Mutations in a minibinder designed against the toxin CcdB

The target was CcdB from Alphaproteobacteria, a member of a family of bacterial toxins known for poisoning DNA gyrase.

Target sequence: MAALDIHANPEPRTRGAMPYVIELQANLLSDLNTRLVAPLAPARLYKGAIPHLNPVIDIAGEPHVLLTHQMAALPARLFAAPPVANAEEHRYEIVAAVDFLVTGI

The starting design was a 65-residue minibinder: GKLKLTREELEGLYLLYYDEESGRFFEFSDEEAEKYVEAAEEIAEEEDIDDPMEIVKLAIEKLNQ

Folding the sequences together gives this model.
Amino acid sequence: MAALDIHANPEPRTRGAMPYVIELQANLLSDLNTRLVAPLAPARLYKGAIPHLNPVIDIAGEPHVLLTHQMAALPARLFAAPPVANAEEHRYEIVAAVDFLVTGI
Amino acid sequence: GKLKLTREELEGLYLLYYDEESGRFFEFSDEEAEKYVEAAEEIAEEEDIDDPMEIVKLAIEKLNQ
Repeated sequence: MAALDIHANPEPRTRGAMPYVIELQANLLSDLNTRLVAPLAPARLYKGAIPHLNPVIDIAGEPHVLLTHQMAALPARLFAAPPVANAEEHRYEIVAAVDFLVTGI
Repeated sequence: GKLKLTREELEGLYLLYYDEESGRFFEFSDEEAEKYVEAAEEIAEEEDIDDPMEIVKLAIEKLNQ
């Protein structure tokens, strides 16, 4: 199953608009040297959410838009610090968004 | 304007902007960052715009003149 751990965005240039990233990679694949992630942008900053593709995840009491279509692979070493949150309560929405990205259904 | 955005938020918003004319996401060098952030701050101050991405779009258009 995907980890769905939420981490601070390690990229300084995008962090102001996308303070977090979420791990979409399955825990079974944790031996890989990369992690597949997608950024999270506060809903107050990002108004272009597409239904089904960009679900809203609450983080620290603020809604964030999951930018599923902006996935990236990052070095696994960037995720050694503990996550700041976990999106397990949104698992089905997130998996559905990834399915939609890949298949259009 | 009434929309309050930090300089860090504005910098990140530029990197989310997709420029349909170029067919690319917007990018700027570290040397250019101050000029773009200052342009967006001015538009946010002067205009009553409630969509942060529209502020960035207008700043790009202003600087491309």

The site on the target comprised the helical residues R13, T14, G16 and A17 and the loop residues M18, R44, L45, Y46, K47, L67, H69 and Q70. It therefore mixed positive charges with nonpolar surface. All structures and binding effects described here were computed, and none was measured. Each design carried one mutation in the binder and was compared with the parent sequence, meaning the best design up to that point.

Design 1. The mutation was E to D at position 9, in the binder's first helix. E9 had formed a salt bridge with target R44 and packed against target L45. The predicted interaction lost a great deal of strength against the parent sequence, and the mutation was dropped. The variant could not be placed on the target with confidence. Aspartate keeps the charge but is one methylene shorter, so the position probably needed the reach of glutamate.

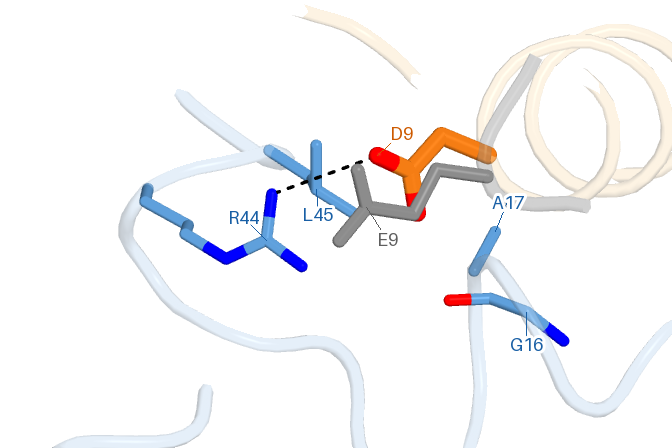
E to D at position 9 near target G16, A17, R44 and L45, with the old side chain in gray, the new one in orange and target residues in blue. These views use one predicted model apiece and draw its polar contacts as dashes; only those that persist from model to model count as bonds in the text.

Design 2. Further along that helix, the mutation was L to G at position 13. The leucine had rested against target A17 and L45. Taken alone, this variant was predicted to bind far less tightly than the parent sequence, and it was set aside. No reliable bound arrangement emerged. Glycine has no side chain to cover this nonpolar patch and also tends to destabilize helices, so either effect could have contributed.

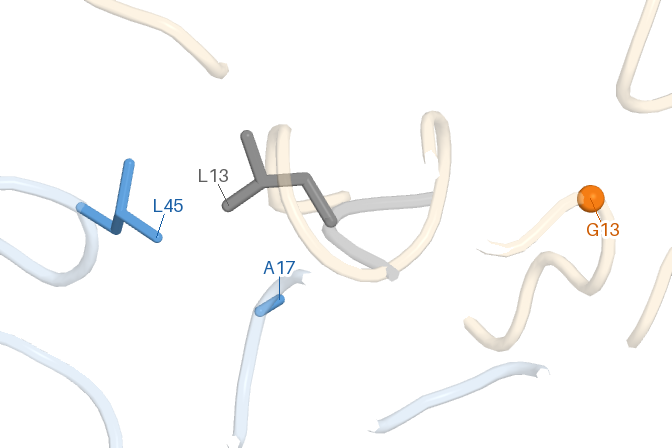
L to G at position 13 beside target A17 and L45, with the variant overlaid on the earlier design's pose.

Design 3. The mutation was D to Y at position 19, also in the first helix, where the aspartate had made no consistent contact with the target. Bearing this substitution, the binder was predicted to bind more strongly, and it became the parent sequence. Y19 packed against target Q70. In addition, binder L16 gained contact with target Y46 and L67, and binder E20 formed a hydrogen bond to Y46. The large ring seemed to extend the interface and help its neighbors settle against the target.

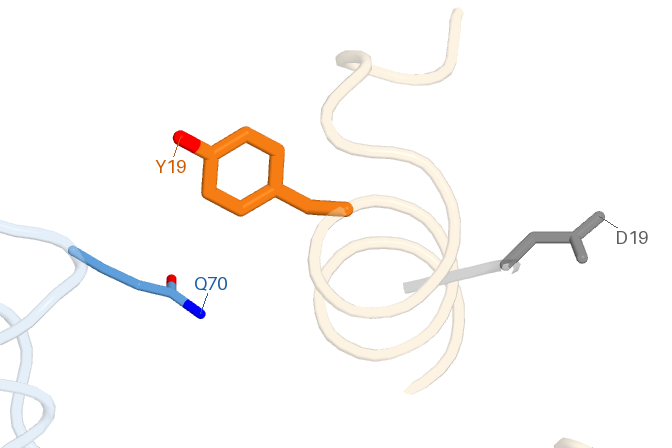
D to Y at position 19 beside target Q70, with the old binder overlaid on the new pose.

Design 4. The mutation was L to N at position 15, a first-helix residue that had packed against target R13 and T14. With asparagine introduced, the predicted affinity held roughly steady, and the parent sequence was retained. N15 still lay against target R13 and hydrogen-bonded to its backbone. Binder F25 gained contact with target E11 and R13, binder E20 traded target Y46 for a hydrogen bond to Q70, and binder L13 lost target L45. The new contacts apparently offset those given up.

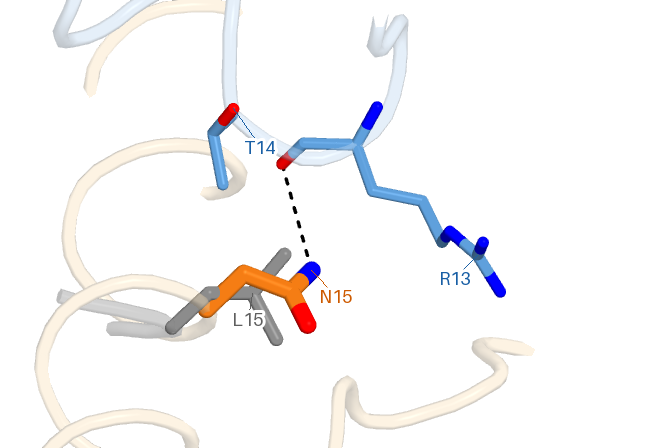
L to N at position 15, shown with target R13 and T14.

Design 5. The mutation was F to L at position 28, in a binder loop. F28 had packed against target R13 and made a backbone hydrogen bond to it. The modelled interaction gained strength over the parent sequence, so this design, carrying Y19 and L28, became the new parent. L28 had no persistent target contact, and binder M53 lost its contact with target Y46. These losses did not explain the gain, although a smaller side chain may have let the loop sit more comfortably.

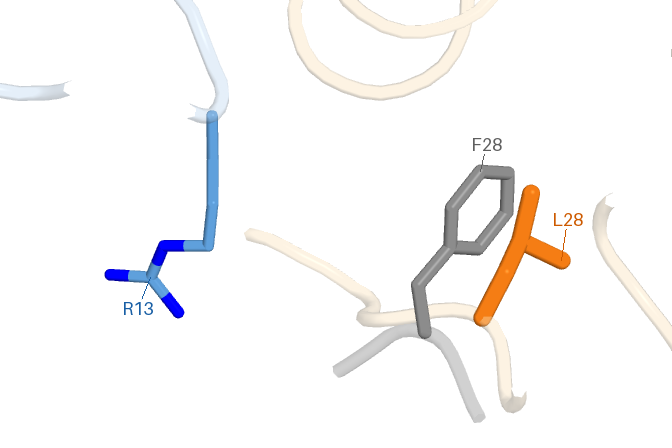
F to L at position 28, shown with target R13.

Design 6. The mutation was K to R at position 35, in the second helix, where the lysine had no regular contact with the target. On its own, this variant was expected to bind less tightly than the parent sequence, and it was not kept. The arginine also stayed clear of the target, but a salt bridge between binder E27 and target R13 disappeared. Any effect was presumably indirect, acting through the binder's own structure.

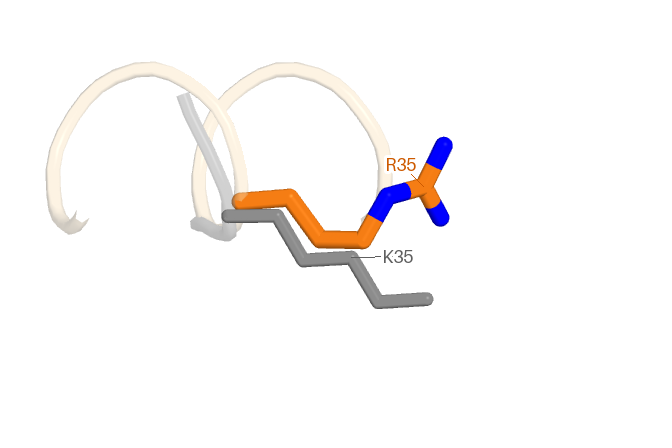
K to R at position 35, with no target residue near enough to be drawn.

Design 7. The mutation was L to P at position 15, replacing the leucine that lay against target R13 and T14. With this substitution, the binder was predicted to bind far less strongly, and leucine stayed. P15 touched only T14, and binder L13 lost target L45. Proline lacks the backbone NH needed for helical hydrogen bonding. Since asparagine had been tolerated here, distortion of the helix was a likelier cause than the loss of leucine itself.

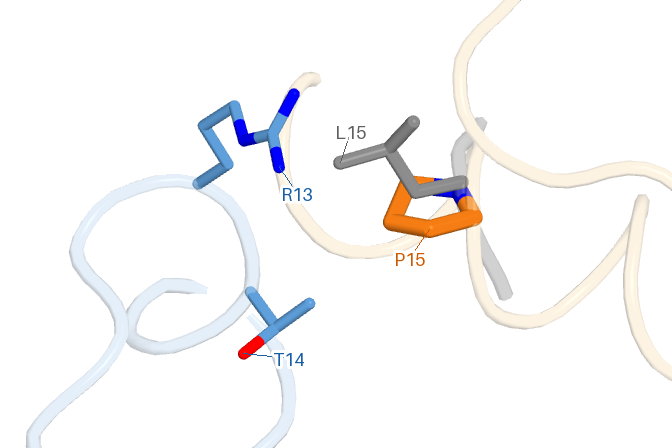
L to P at position 15, shown with target R13 and T14.

Design 8. The mutation was Y to L at position 19, where the ring had packed against target Q70. With leucine in place, the computed affinity fell sharply, and the mutation was discarded. L19 only grazed Q70. Binder L28 gained a backbone hydrogen bond to target R13, but the E27 salt bridge was lost, as was the packing of binder P52 on target K47. Hydrophobicity alone seemed insufficient, and the length and flat face of tyrosine probably mattered.

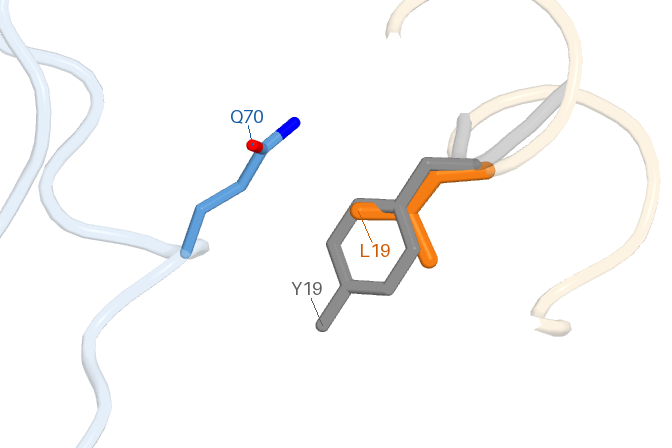
Y to L at position 19, shown with target Q70.

Design 9. The mutation was L to R at binder position 13, whose leucine had covered target A17 and L45. The predicted interaction was far weaker than that of the parent sequence, which was retained. No convincing complex was obtained. Arginine would bring a long, charged side chain onto a nonpolar patch in an already positive site, which was probably unfavorable on both grounds.

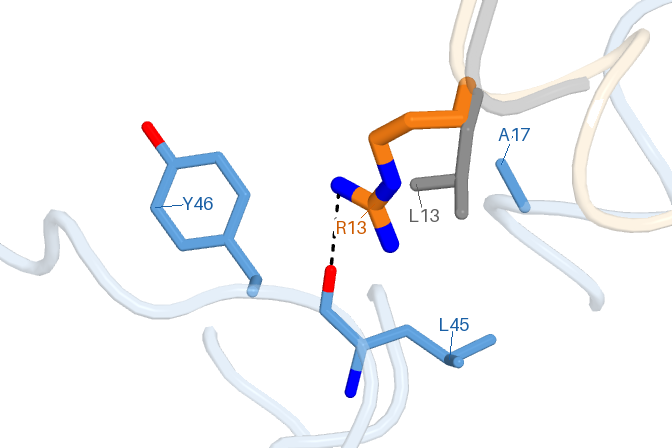
L to R at binder position 13, shown with target A17, L45 and Y46.

Design 10. The mutation was D to S at position 50, in the loop before the third helix. D50 had only brushed target K47. By itself, this variant was predicted to bind less tightly than the parent sequence, and it was not carried forward. S50 made similarly marginal contact. At target R13, the salt bridge from binder E27 gave way to one from binder E11 and a backbone hydrogen bond from binder L28. Removing a negative charge near K47 may have reduced attraction even without close contact.

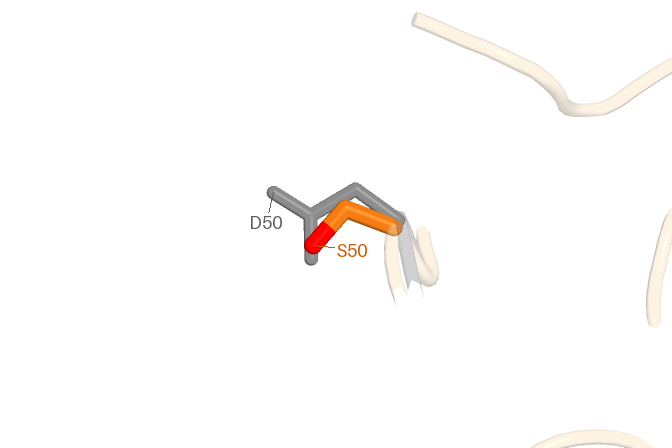
D to S at position 50, with no target residue within drawing range.

Design 11. The mutation was P to R at position 52, at the start of the third helix. P52 had packed against target L45 and K47. Bearing arginine, the binder was predicted to bind much less strongly, so proline was kept. The variant found no dependable position on the target. Proline suits the start of a helix and offers a compact nonpolar surface, whereas arginine probably lost that fit and placed a positive charge beside K47.

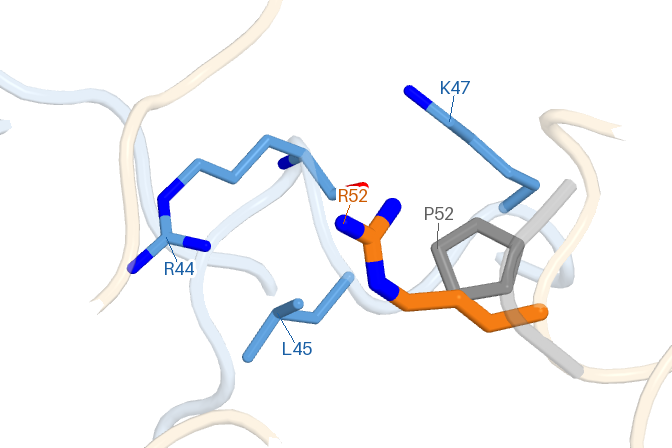
P to R at position 52 near target R44, L45 and K47, with the variant overlaid on the earlier design's pose.

Design 12. The mutation was L to S at position 5, in the loop before the first helix. L5 had made only glancing contact with target L45. With serine introduced, the predicted affinity dropped steeply, and the parent sequence stood. S5 made no lasting target contact. Binder L13, Y19 and E20 lost their packing on target L45, Q70 and Y46, respectively, while binder L16 reached Q70 and binder D30 paired with target R13. Such widespread changes suggested that L5 helped hold the first helix in position.

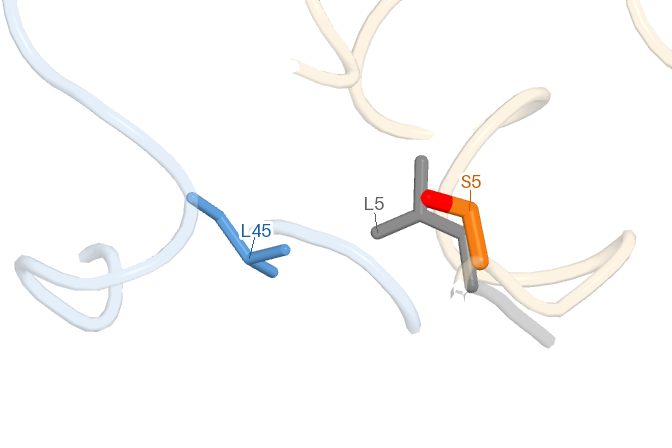
L to S at position 5, shown with target L45.

Design 13. The mutation was L to F at position 16, in the first helix, where the leucine had packed against target M18 and Y46. The modelled interaction lost much of its strength against the parent sequence, and the mutation was dropped. F16 kept those partners and also touched target L67 and Q70, but binder L13 no longer packed on L45, nor binder E20 on Y46. The bulkier ring may have made its own contacts by pushing the helix out of place.

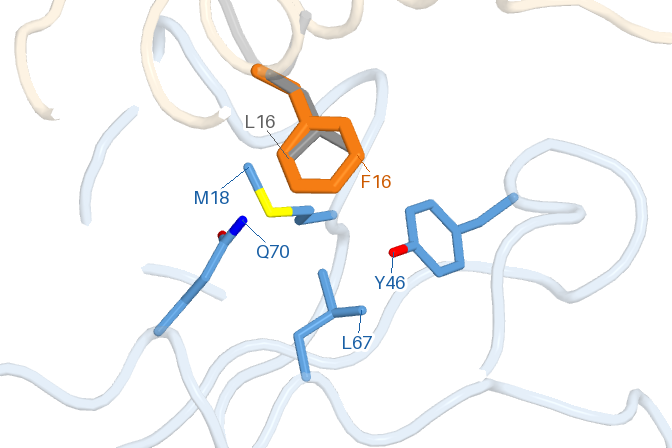
L to F at position 16, shown with target M18, Y46, L67 and Q70.

Design 14. The mutation was D to E at position 51, a loop residue that had lain against target K47. Taken alone, this variant was expected to bind far less tightly than the parent sequence, and it was set aside. E51 still touched K47, but neighboring P52 no longer did. At target R13, the E27 salt bridge was lost and a backbone hydrogen bond from L28 appeared. Aspartate often caps the start of a helix, and the longer glutamate may have supported the third helix less well.

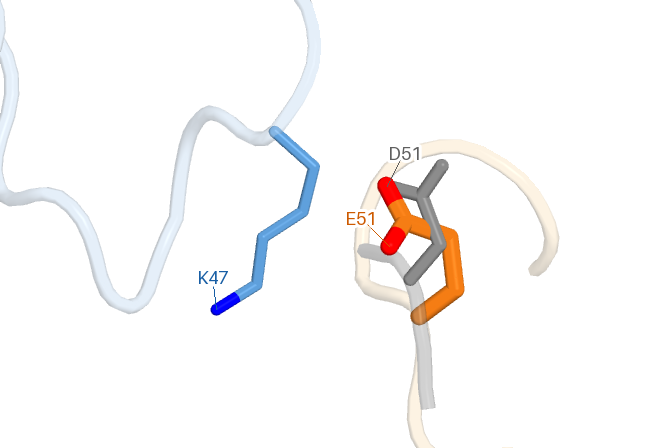
D to E at position 51, shown with target K47.

Design 15. The mutation was Y to D at position 19, exchanging the ring that lay against target Q70 for the starting residue while keeping L28. With this substitution, the binder was predicted to bind far less strongly, and tyrosine stayed. D19 made no steady contact, and binder E20 lost both its hydrogen bond and its packing with target Y46. Binder E11, L28 and D30 engaged target R13 in place of E27, evidently without compensating. This supported the idea that Y19 also steadied its neighbor.

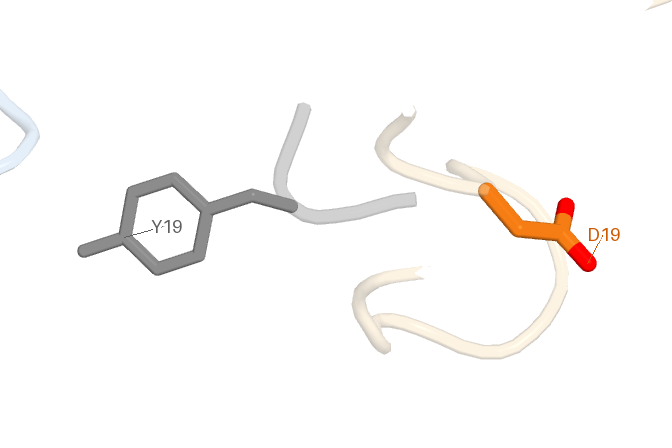
Y to D at position 19, with the old binder overlaid on the new pose and no target residue close enough to be drawn.

Design 16. The mutation was L to F at position 13, again replacing the leucine against target A17 and L45. With phenylalanine introduced, the predicted affinity fell greatly, and the parent sequence was retained. F13 touched the same residues, but binder E9 lost its packing on L45 and binder E20 shifted from target Y46 to a hydrogen bond with Q70. Binder E11 replaced E27 at target R13. Together with the glycine and arginine variants, this suggested that the patch needed a nonpolar side chain of about leucine's size.

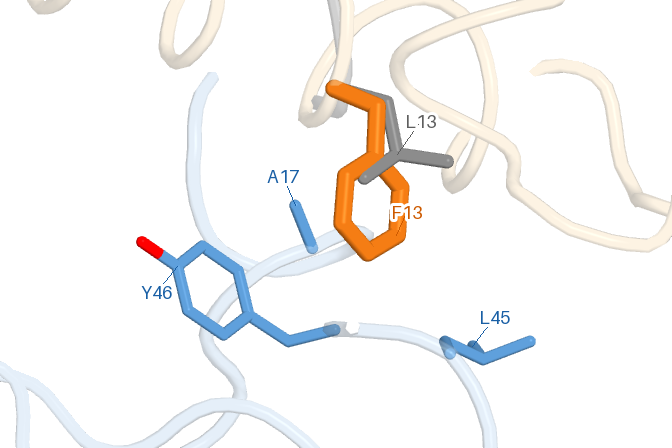
L to F at binder position 13, shown with target A17, L45 and Y46.

The best design overall was design 5, which combined D to Y at position 19 with F to L at position 28. It had a confidently modelled interface and was predicted to bind far better than the starting design.

Final sequence: GKLKLTREELEGLYLLYYYEESGRFFELSDEEAEKYVEAAEEIAEEEDIDDPMEIVKLAIEKLNQ

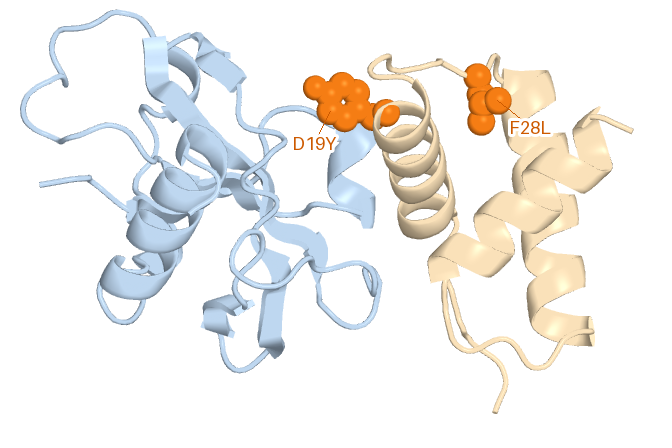
The whole final complex, with the target in pale blue, the binder in pale orange and side chains that differ from the start as orange spheres.

For this target, the predictions favored an interface carried mainly by the binder's first helix. That meant a long acidic side chain at position 9 for target R44, leucine at 13 for A17 and L45, leucine at 16 for M18 and Y46, and tyrosine at 19 for Q70. Binder E20 met target Y46 and binder E27 paired with target R13, though neither was mutated directly. Position 15 accepted leucine or asparagine. Around target K47, the predictions favored aspartates at binder positions 50 and 51 followed by proline at 52. In apparently supporting roles, they preferred leucine at 5 and 28 and lysine at 35.

The predictions disfavored phenylalanine at 13 or 16, glycine at 13, proline at 15, leucine or aspartate at 19, and arginine at 13 or 52. They also disfavored exchanging glutamate and aspartate at 9 or 51, where side-chain length seemed to matter even with the charge preserved.